User: I want to understand what makes a nanobody better against this thioredoxin family protein from Actinomycetes. Here are the two sequences, each numbered sequentially along the chain as shown.
Target: MEIVVLTVPDCPHAPLLEEHLSRAMADVGLDGPIVRRTVNSAEDARLRGMRGSPTLLVDGVDPFAVAGMPVSVSCRVQKVPSVAALRQVLRRKSASGDPIPGQQVTVHASSTT
Starting nanobody: QVQLVESGGGSVQAGGSLRLSCAASGNTELIFAMGWFRQAPGKEREGVAALLWWSGDPYYADSVKGRFTVSLDNAKNTVYLQMNSLKPEDTALYYCAAREDFRDKDVLRPRSYQYWGQGTQVTVSA
How does the starting design sit?

Reply: It uses all three binding loops. In CDR1, the binder's Leu30 packs on the target's Ala84, and its Phe32 on target Phe64 and Val66. In CDR2, Leu52 packs on target Met69, Trp54 covers target Phe64, Lys79, Val80 and Pro81, Asp57 forms a salt bridge with target Arg76, and Tyr59 rests on target Val66. In CDR3, Phe102 packs on target Phe64 and Val89, and the side chain of Lys105 hydrogen-bonds to the backbone of target Ala65. The structures and the verdicts below both come from a structure prediction model's view of the interface, not from the laboratory.

User: The first design makes three substitutions to this baseline: p.Phe32Trp, p.Trp54Met and p.Tyr59Val. All three old side chains touch the target's apolar surface. True or false: together they make a weaker binder.

Reply: True, it is predicted to become weaker, so the baseline stays. The model finds no placement it trusts, so there are no new contacts to read. One likely factor is that Met54 lacks the aromatic ring that Trp54 lays against target Phe64, but the three changes can't be separated.

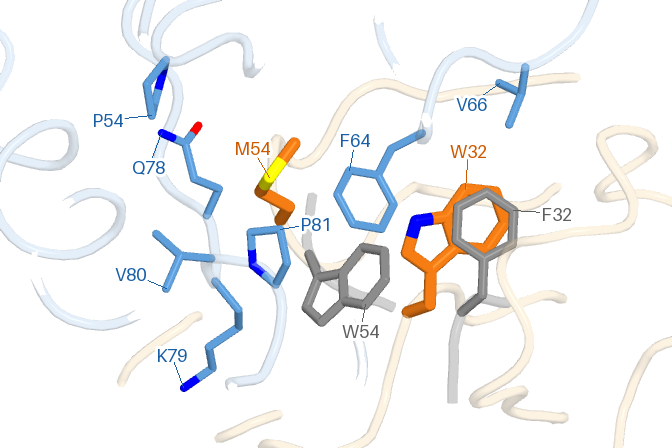
p.Trp54Met and p.Phe32Trp in close-up, old side chains gray, new ones orange and target residues blue, including Phe64, Val66, Lys79 and Pro81. Dashes in these pictures mark polar contacts in a single prediction; the discussion ignores those that don't recur across predictions.

User: Next, from the same baseline: p.Phe102Ala, p.Arg103Lys and p.Lys105Leu. Phe102 packs on target Phe64 and Val89, Arg103 lies against target Arg92 despite the like charge, and Lys105 bonds to the target's Ala65 backbone. Gain or loss?

Reply: Seemingly a loss in the prediction, and the baseline is unchanged. The new side chains can't be placed with confidence. Leu105 has no polar group to replace the lysine's hydrogen bond, which probably hurts, though Ala102 also gives up most of an apolar side chain.

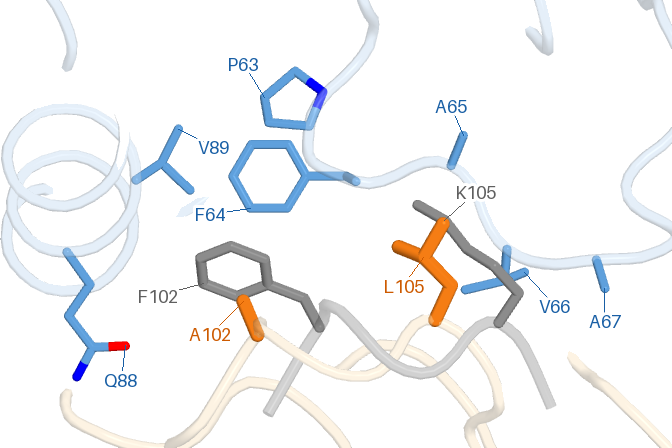
p.Lys105Leu and p.Phe102Ala in close-up, with target residues including Phe64, Ala65, Val66 and Val89.

User: Now p.Glu29Leu, p.Asp57Gln and p.Arg103Asp. Glu29 makes a backbone hydrogen bond to target Ser82, Asp57 pairs with target Arg76, and Arg103 sits by target Arg92. Does this damage the interface?

Reply: Yes, binding is expected to suffer, and the baseline holds. No dependable pose emerges. Gln57 has no negative charge to offer target Arg76, a plausible cost. Asp103 would put an opposite charge near target Arg92, yet that doesn't rescue the set.

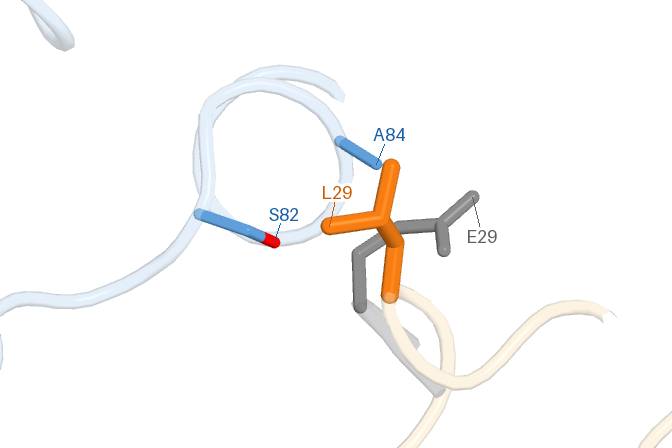
p.Glu29Leu in close-up, laid onto the earlier design's pose, with target Ser82 and Ala84.

User: Then p.Leu30Phe, p.Phe32Tyr and p.Gly56Asp. Leu30 packs on target Ala84, Phe32 on target Phe64 and Val66, and Gly56 only grazes target Gln78. True or false: the binder gets weaker.

Reply: True, by prediction, and nothing is carried forward. The complex isn't resolved well enough to give contacts. Tyr32 would bring a polar hydroxyl to an apolar patch, which may count against it, but the design doesn't isolate that change.

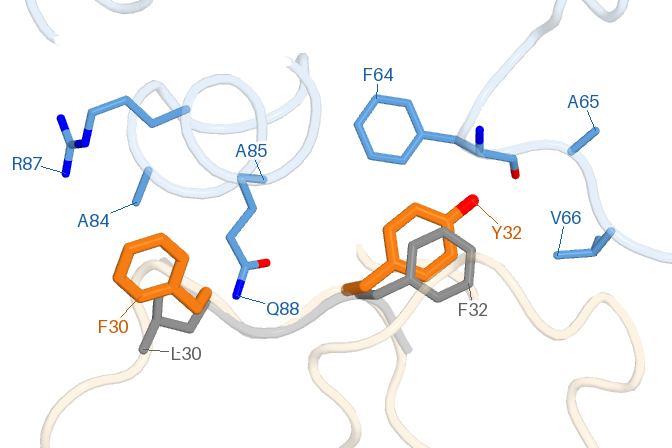
p.Leu30Phe and p.Phe32Tyr in close-up, laid onto the earlier design's pose, with target residues including Phe64, Val66, Ala84 and Ala85.

User: A pair this time: p.Trp54Met and p.Lys105Arg. Trp54 covers target Phe64, Lys79, Val80 and Pro81, and Lys105 holds the Ala65 backbone and packs on target Val66. A gain or a loss?

Reply: Seemingly a loss, again as modelled, so the baseline remains. Neither new residue has a reliable position. Arg105 keeps the positive charge, whereas Met54 loses the aromatic ring. That makes residue 54 the likelier problem, though not a proven one.

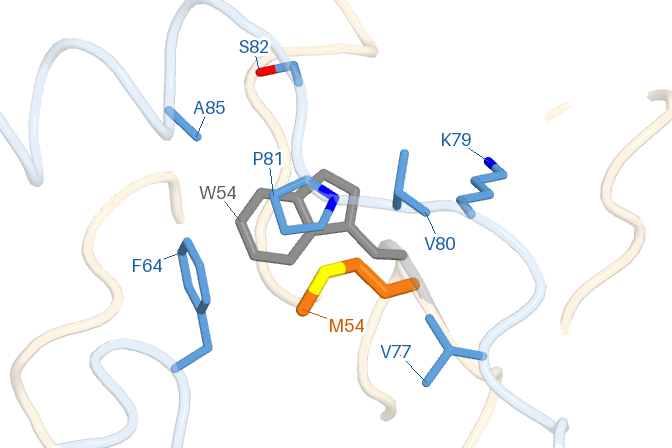
p.Trp54Met in close-up, with target residues including Phe64, Lys79, Val80 and Pro81.

User: What about p.Leu52Gln, p.Glu100Gln and p.Lys105Arg? Leu52 packs on target Met69, Glu100 has no steady contact, and Lys105 is placed as before. Is the interface damaged?

Reply: Yes, predicted binding likely suffers, and the baseline is kept. The model can't settle the binder's position. Gln52 would set a polar side chain against the apolar Met69, a reasonable suspect, but Arg105 is present too.

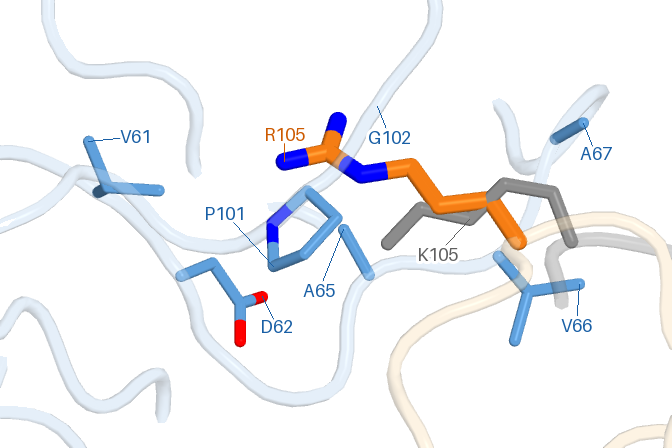
p.Lys105Arg in close-up, with target residues including Ala65, Val66, Ala67 and Pro101.

User: Next come p.Leu30Ser, p.Tyr59Pro and p.Phe102Met. Leu30 touches target Ala84, Tyr59 touches target Val66, and Phe102 touches target Phe64 and Val89. True or false: this is a weaker binder.

Reply: True, it is predicted to be weaker, so these substitutions are dropped. Their contacts remain undefined. Ser30 is small and polar where Leu30 was apolar, which probably doesn't help, but any of the three could be responsible.

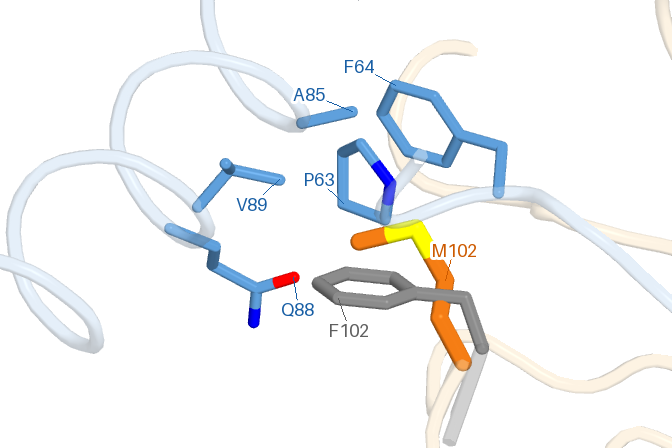
p.Phe102Met in close-up, laid onto the earlier design's pose, with target residues including Phe64, Ala85 and Val89.

User: From the same baseline: p.Glu29Asp, p.Phe32Leu and p.Tyr59Ile. The old residues make the backbone bond to target Ser82 and the packing on target Phe64 and Val66. Gain or loss?

Reply: Seemingly a gain in the prediction, and all three become part of the baseline. Asp29 keeps the backbone hydrogen bond to target Ser82, Leu32 still packs on target Phe64, and Ile59 moves to target Met69. The whole pose shifts: Phe102 exchanges target Val89 for Val66, Asp57 adds packing on Met69, and Arg103 and Lys105 lose their packing. Perhaps the smaller apolar side chains at 32 and 59 allow this arrangement, but credit belongs to the trio.

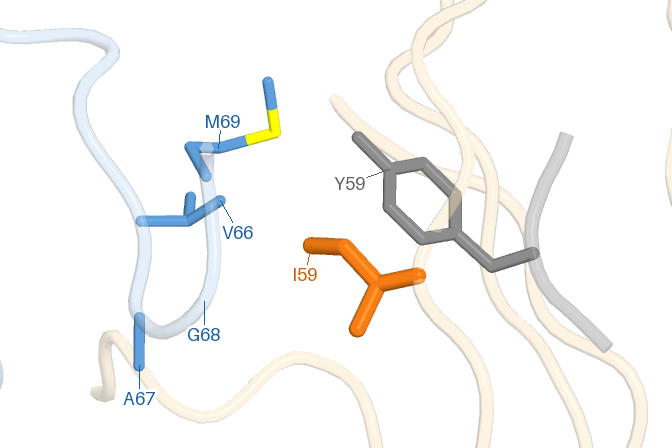
p.Tyr59Ile in close-up, with target Val66, Ala67, Gly68 and Met69.

User: On that new baseline: p.Leu32Pro and p.Gly56Ser. Leu32 packs on target Phe64, and Gly56 brushes target Gln78. Does this harm the interface?

Reply: Yes, and the predicted harm is large. The baseline stands. No trustworthy pose remains to show what either residue does. Proline has a smaller, more rigid side chain than leucine, so it may cover target Phe64 poorly, though Ser56 could contribute as well.

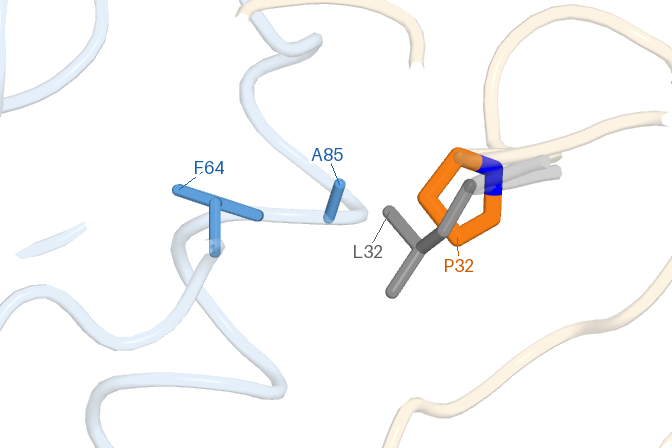
p.Leu32Pro in close-up, laid onto the earlier design's pose, with target Phe64 and Ala85.

User: Now p.Asp29Gln, p.Trp54Met and p.Asp104Leu. Asp29 bonds to target Ser82 through its backbone, Trp54 keeps its broad apolar contact, and Asp104 has no steady partner. True or false: weaker?

Reply: True, it is predicted to be far weaker, and the baseline doesn't change. The contacts can't be read with any certainty. Losing the aromatic ring at 54 is again a candidate cause, alongside the loss of negative charge at 29 and 104.

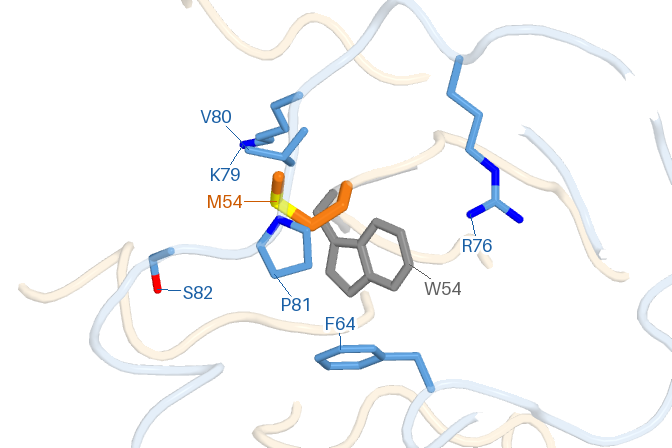
p.Trp54Met in close-up, laid onto the earlier design's pose, with target residues including Phe64, Arg76, Lys79 and Pro81.

User: Next, p.Asp57Ser, p.Ile59Pro and p.Phe102Leu. Asp57 pairs with target Arg76 and packs on target Met69, as does Ile59, while Phe102 packs on target Phe64 and Val66. A gain or a loss?

Reply: Seemingly a large loss, on the model's reckoning, so the baseline is retained. The new residues have no settled positions. Ser57 can't supply the charge that paired with target Arg76, which may matter, but all three positions were in contact beforehand.

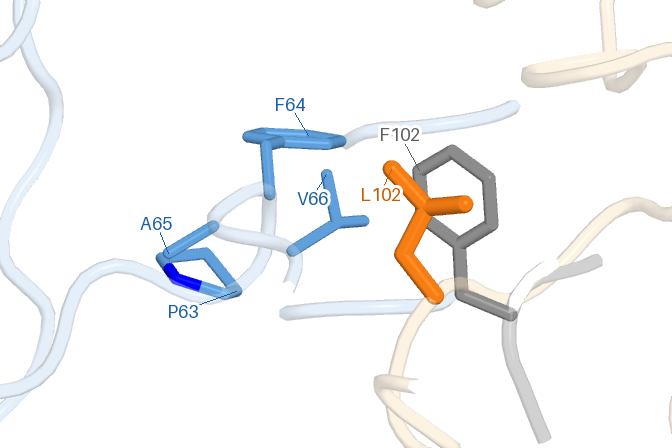
p.Phe102Leu in close-up, with target Pro63, Phe64, Ala65 and Val66.

User: Then p.Phe102Tyr, p.Asp106Lys and p.Gln114Tyr. Only Phe102 has steady contacts, with target Phe64 and Val66. Is the interface damaged?

Reply: Yes, badly, according to the prediction, and the baseline is untouched. The model loses its confident view of the complex. Tyr102 would add a polar hydroxyl beside apolar target residues, a possible reason, while Lys106 reverses a charge. The cause can't be narrowed further.

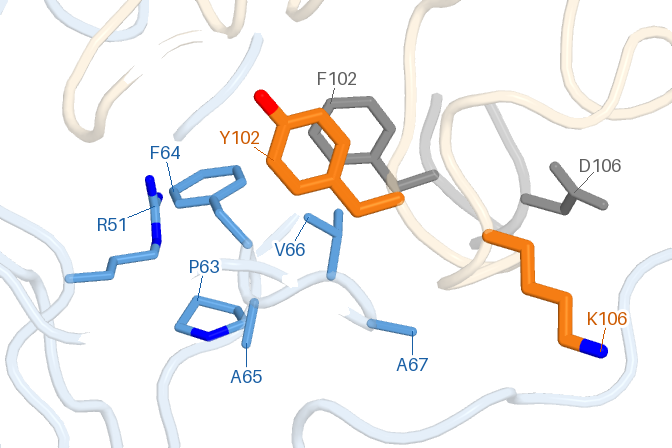
p.Phe102Tyr and p.Asp106Lys in close-up, with target residues including Phe64, Ala65, Val66 and Ala67.

User: Two CDR2 substitutions now: p.Leu52Pro and p.Trp54Phe. Leu52 packs on target Val66 and Met69, and Trp54 on target Phe64, Lys79, Val80 and Pro81. True or false: they weaken the binder.

Reply: False; it is predicted to become far stronger, and both join the baseline. Pro52 keeps target Met69 and gains a backbone hydrogen bond to target Gln78. Phe54 now packs on target Leu17, Pro54, Phe64, Val77, Val80 and Pro81, while its backbone bonds to Gln78. The pose shifts, and Asp29 now reaches target Ser82 through its side chain. Phe54 is probably compact enough to fit this apolar pocket while staying aromatic, though Pro52 arrived with it.

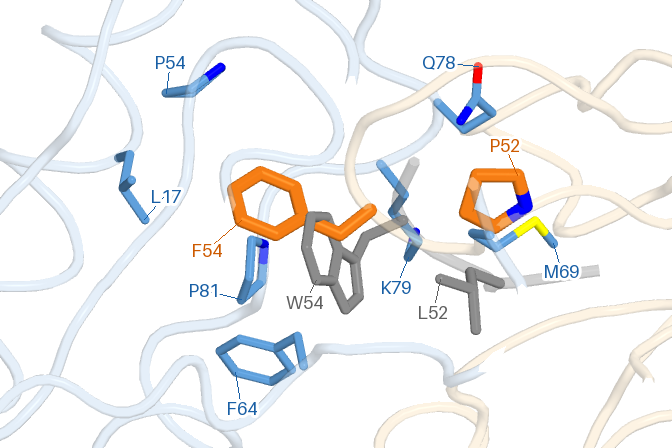
p.Trp54Phe and p.Leu52Pro in close-up, with target residues including Leu17, Phe64, Met69 and Gln78.

User: From there: p.Phe54Asn, p.Asp57Lys and p.Pro58His. Phe54 fills that pocket, Asp57 now hydrogen-bonds to target Ser72 and Ser74, and Pro58 packs on target Arg76. Gain or loss?

Reply: Seemingly a large loss, as computed, so the baseline stays put. Nothing about the new contacts is dependable. Asn54 is polar and would sit poorly among apolar neighbors, a likely contributor, and Lys57 also reverses a charge close to target Arg76.

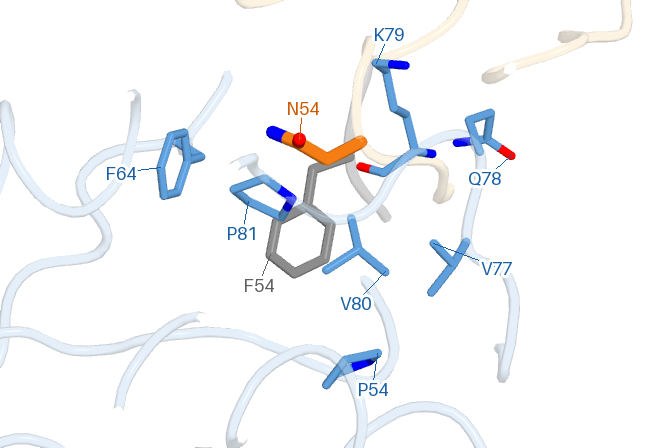
p.Phe54Asn in close-up, laid onto the earlier design's pose, with target residues including Pro54, Phe64, Val77 and Pro81.

User: How about p.Ala33Tyr, p.Leu51Gln and p.Asp104Phe? Ala33 packs on target Val66, Leu51 on target Gln78, and Asp104 barely meets target Ala67. Does this hurt the interface?

Reply: Yes, severely, in the prediction, and the baseline is kept. Here the contacts are visible. Tyr33 hydrogen-bonds to the backbone of target Phe64 and packs on Val66 and Met69, but Gln51 and Phe104 touch nothing steadily. The pose moves, and Pro52 loses target Met69. Those contacts don't fully explain so large a drop.

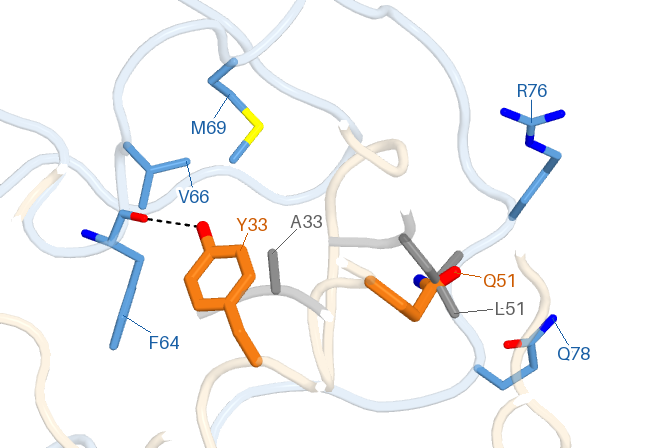
p.Ala33Tyr and p.Leu51Gln in close-up, with target residues including Phe64, Val66, Met69 and Gln78.

User: Next, p.Gly56Asn, p.Phe102Tyr and p.Asp104Lys. Gly56 makes backbone hydrogen bonds to target Arg76 and Gln78, while Phe102 and Asp104 have only light contact around target Ala67. True or false: weaker?

Reply: True, it is predicted to be much weaker, and the baseline is as before. The interface isn't confidently modelled. Asn56 adds a side chain where glycine had none, which may crowd a close backbone contact, but the other two changes can't be excluded.

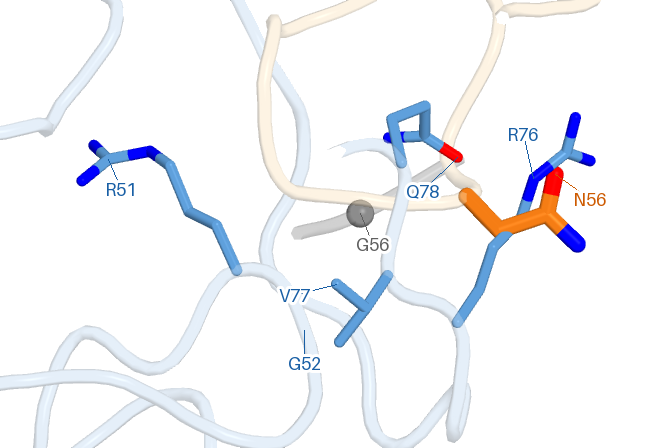
p.Gly56Asn in close-up, laid onto the earlier design's pose, with target Arg51, Gly52, Arg76, Val77 and Gln78.

User: Now p.Leu30Phe, p.Ala50Trp and p.Arg99Gly. In this baseline Leu30 has no steady contact, Ala50 grazes target Met69, and Arg99 grazes target Val66 and Ala67. A gain or a loss?

Reply: Seemingly a gain, by the model's estimate, and all three enter the baseline. Phe30 packs on target Ala85 and Gln88, whereas Trp50 and Gly99 have no steady contact. Elsewhere, Asn74 hydrogen-bonds to the backbone of target Gln78, and Val107 packs on target Val66. Phe30's larger apolar surface is the most visible reason. The same substitution was in a losing set earlier, in a different pose, so its value may depend on context.

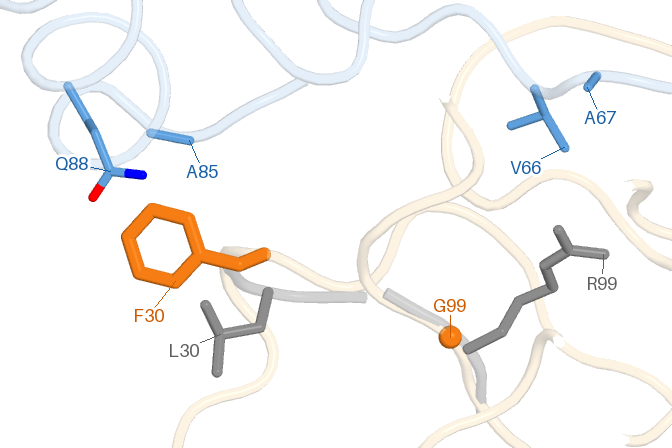
p.Leu30Phe and p.Arg99Gly in close-up, with target Val66, Ala67, Ala85 and Gln88.

User: Then p.Phe30Leu, p.Pro52Leu and p.Phe54Trp, which restore three starting residues. At stake are the packing on target Ala85 and Gln88, the backbone bond to target Gln78, and the apolar pocket. Is the interface damaged?

Reply: Yes, heavily, the prediction says, and the baseline survives. Leu30 keeps only target Gln88, Leu52 keeps Met69 but not the bond to Gln78, and Trp54 keeps only Phe64. Asp57 regains its salt bridge with target Arg76, without making up the difference. Trp54 is probably too bulky for the pocket in this pose.

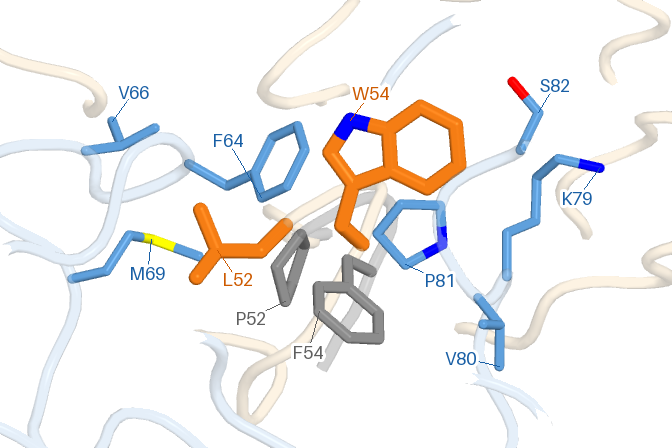
p.Phe54Trp and p.Pro52Leu in close-up, with target residues including Phe64, Met69, Lys79 and Pro81.

User: Last, p.Asp29Glu, p.Leu32Phe and p.Ile59Tyr. Asp29 lightly touches target Ser82, Ala84 and Ala85, Leu32 packs on target Phe64, and Ile59 on target Met69 and Pro70. True or false: this weakens the binder.

Reply: True, it is predicted to be far weaker, so the baseline is final. Glu29 hydrogen-bonds to target Ser82, Phe32 still packs on Phe64, and a new salt bridge links the binder's Asp101 to target Arg92. Tyr59 keeps Pro70 but loses Met69. That lost apolar contact may matter, but the contacts as a whole don't account for the size of the fall.

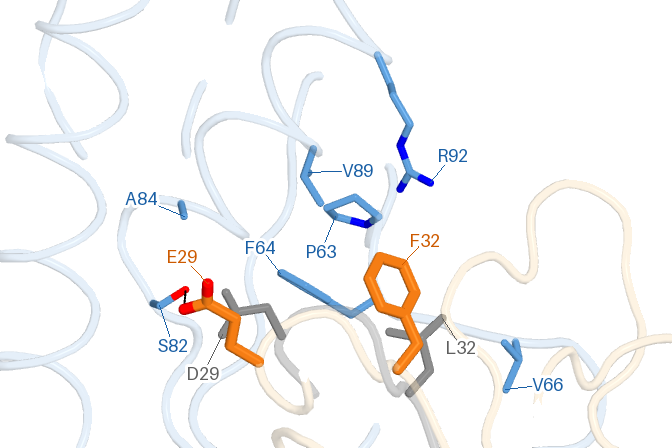
p.Leu32Phe and p.Asp29Glu in close-up, with target residues including Phe64, Ser82, Ala84 and Arg92.

User: Which design is best overall, and what does this target want from a binder?

Reply: The best is the one that took in p.Leu30Phe, p.Ala50Trp and p.Arg99Gly on top of the earlier gains. It is predicted to bind far more strongly than the start.
Best design: QVQLVESGGGSVQAGGSLRLSCAASGNTDFILAMGWFRQAPGKEREGVAWLPWFSGDPIYADSVKGRFTVSLDNAKNTVYLQMNSLKPEDTALYYCAAGEDFRDKDVLRPRSYQYWGQGTQVTVSA

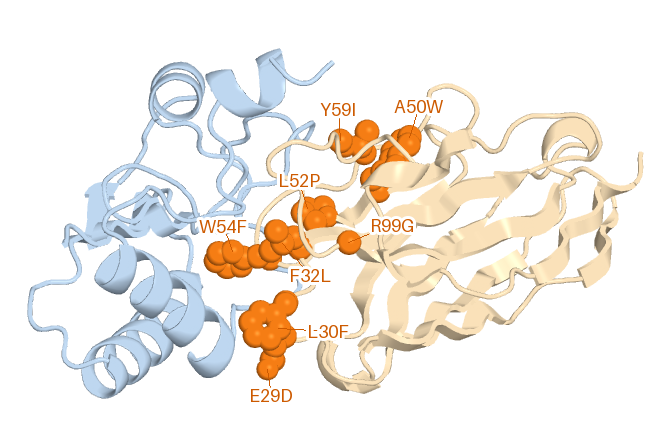
The whole final complex, target pale blue and binder pale orange, with the side chains that differ from the start as orange spheres.

The predictions favor a CDR2-centered interface. Position 54 wants a phenylalanine to fill the apolar pocket around target Phe64, Val77 and Pro81. Methionine and asparagine appear only in losing sets, and restoring tryptophan also coincides with a large loss. Position 52 favors proline, which packs on target Met69 and bonds to Gln78 through its backbone. Position 56 is best left as glycine, since aspartate, serine and asparagine all came with losses. Position 57 favors aspartate, which hydrogen-bonds to target Ser72 and Ser74 in the final pose.

Around that core, isoleucine at 59 suits target Met69 and Pro70, and leucine at 32 suits target Phe64. Phenylalanine at 30 helps in the final pose, by packing on target Ala85 and Gln88. In CDR3, every replacement tried for Phe102 or Lys105 sat in a losing set, so keeping both is the cautious choice. What to avoid is polar side chains against the apolar patch, proline at 32 or 59, and loss of the negative charge at 57. Nearly all of this rests on substitutions made together, so each position's share remains an inference.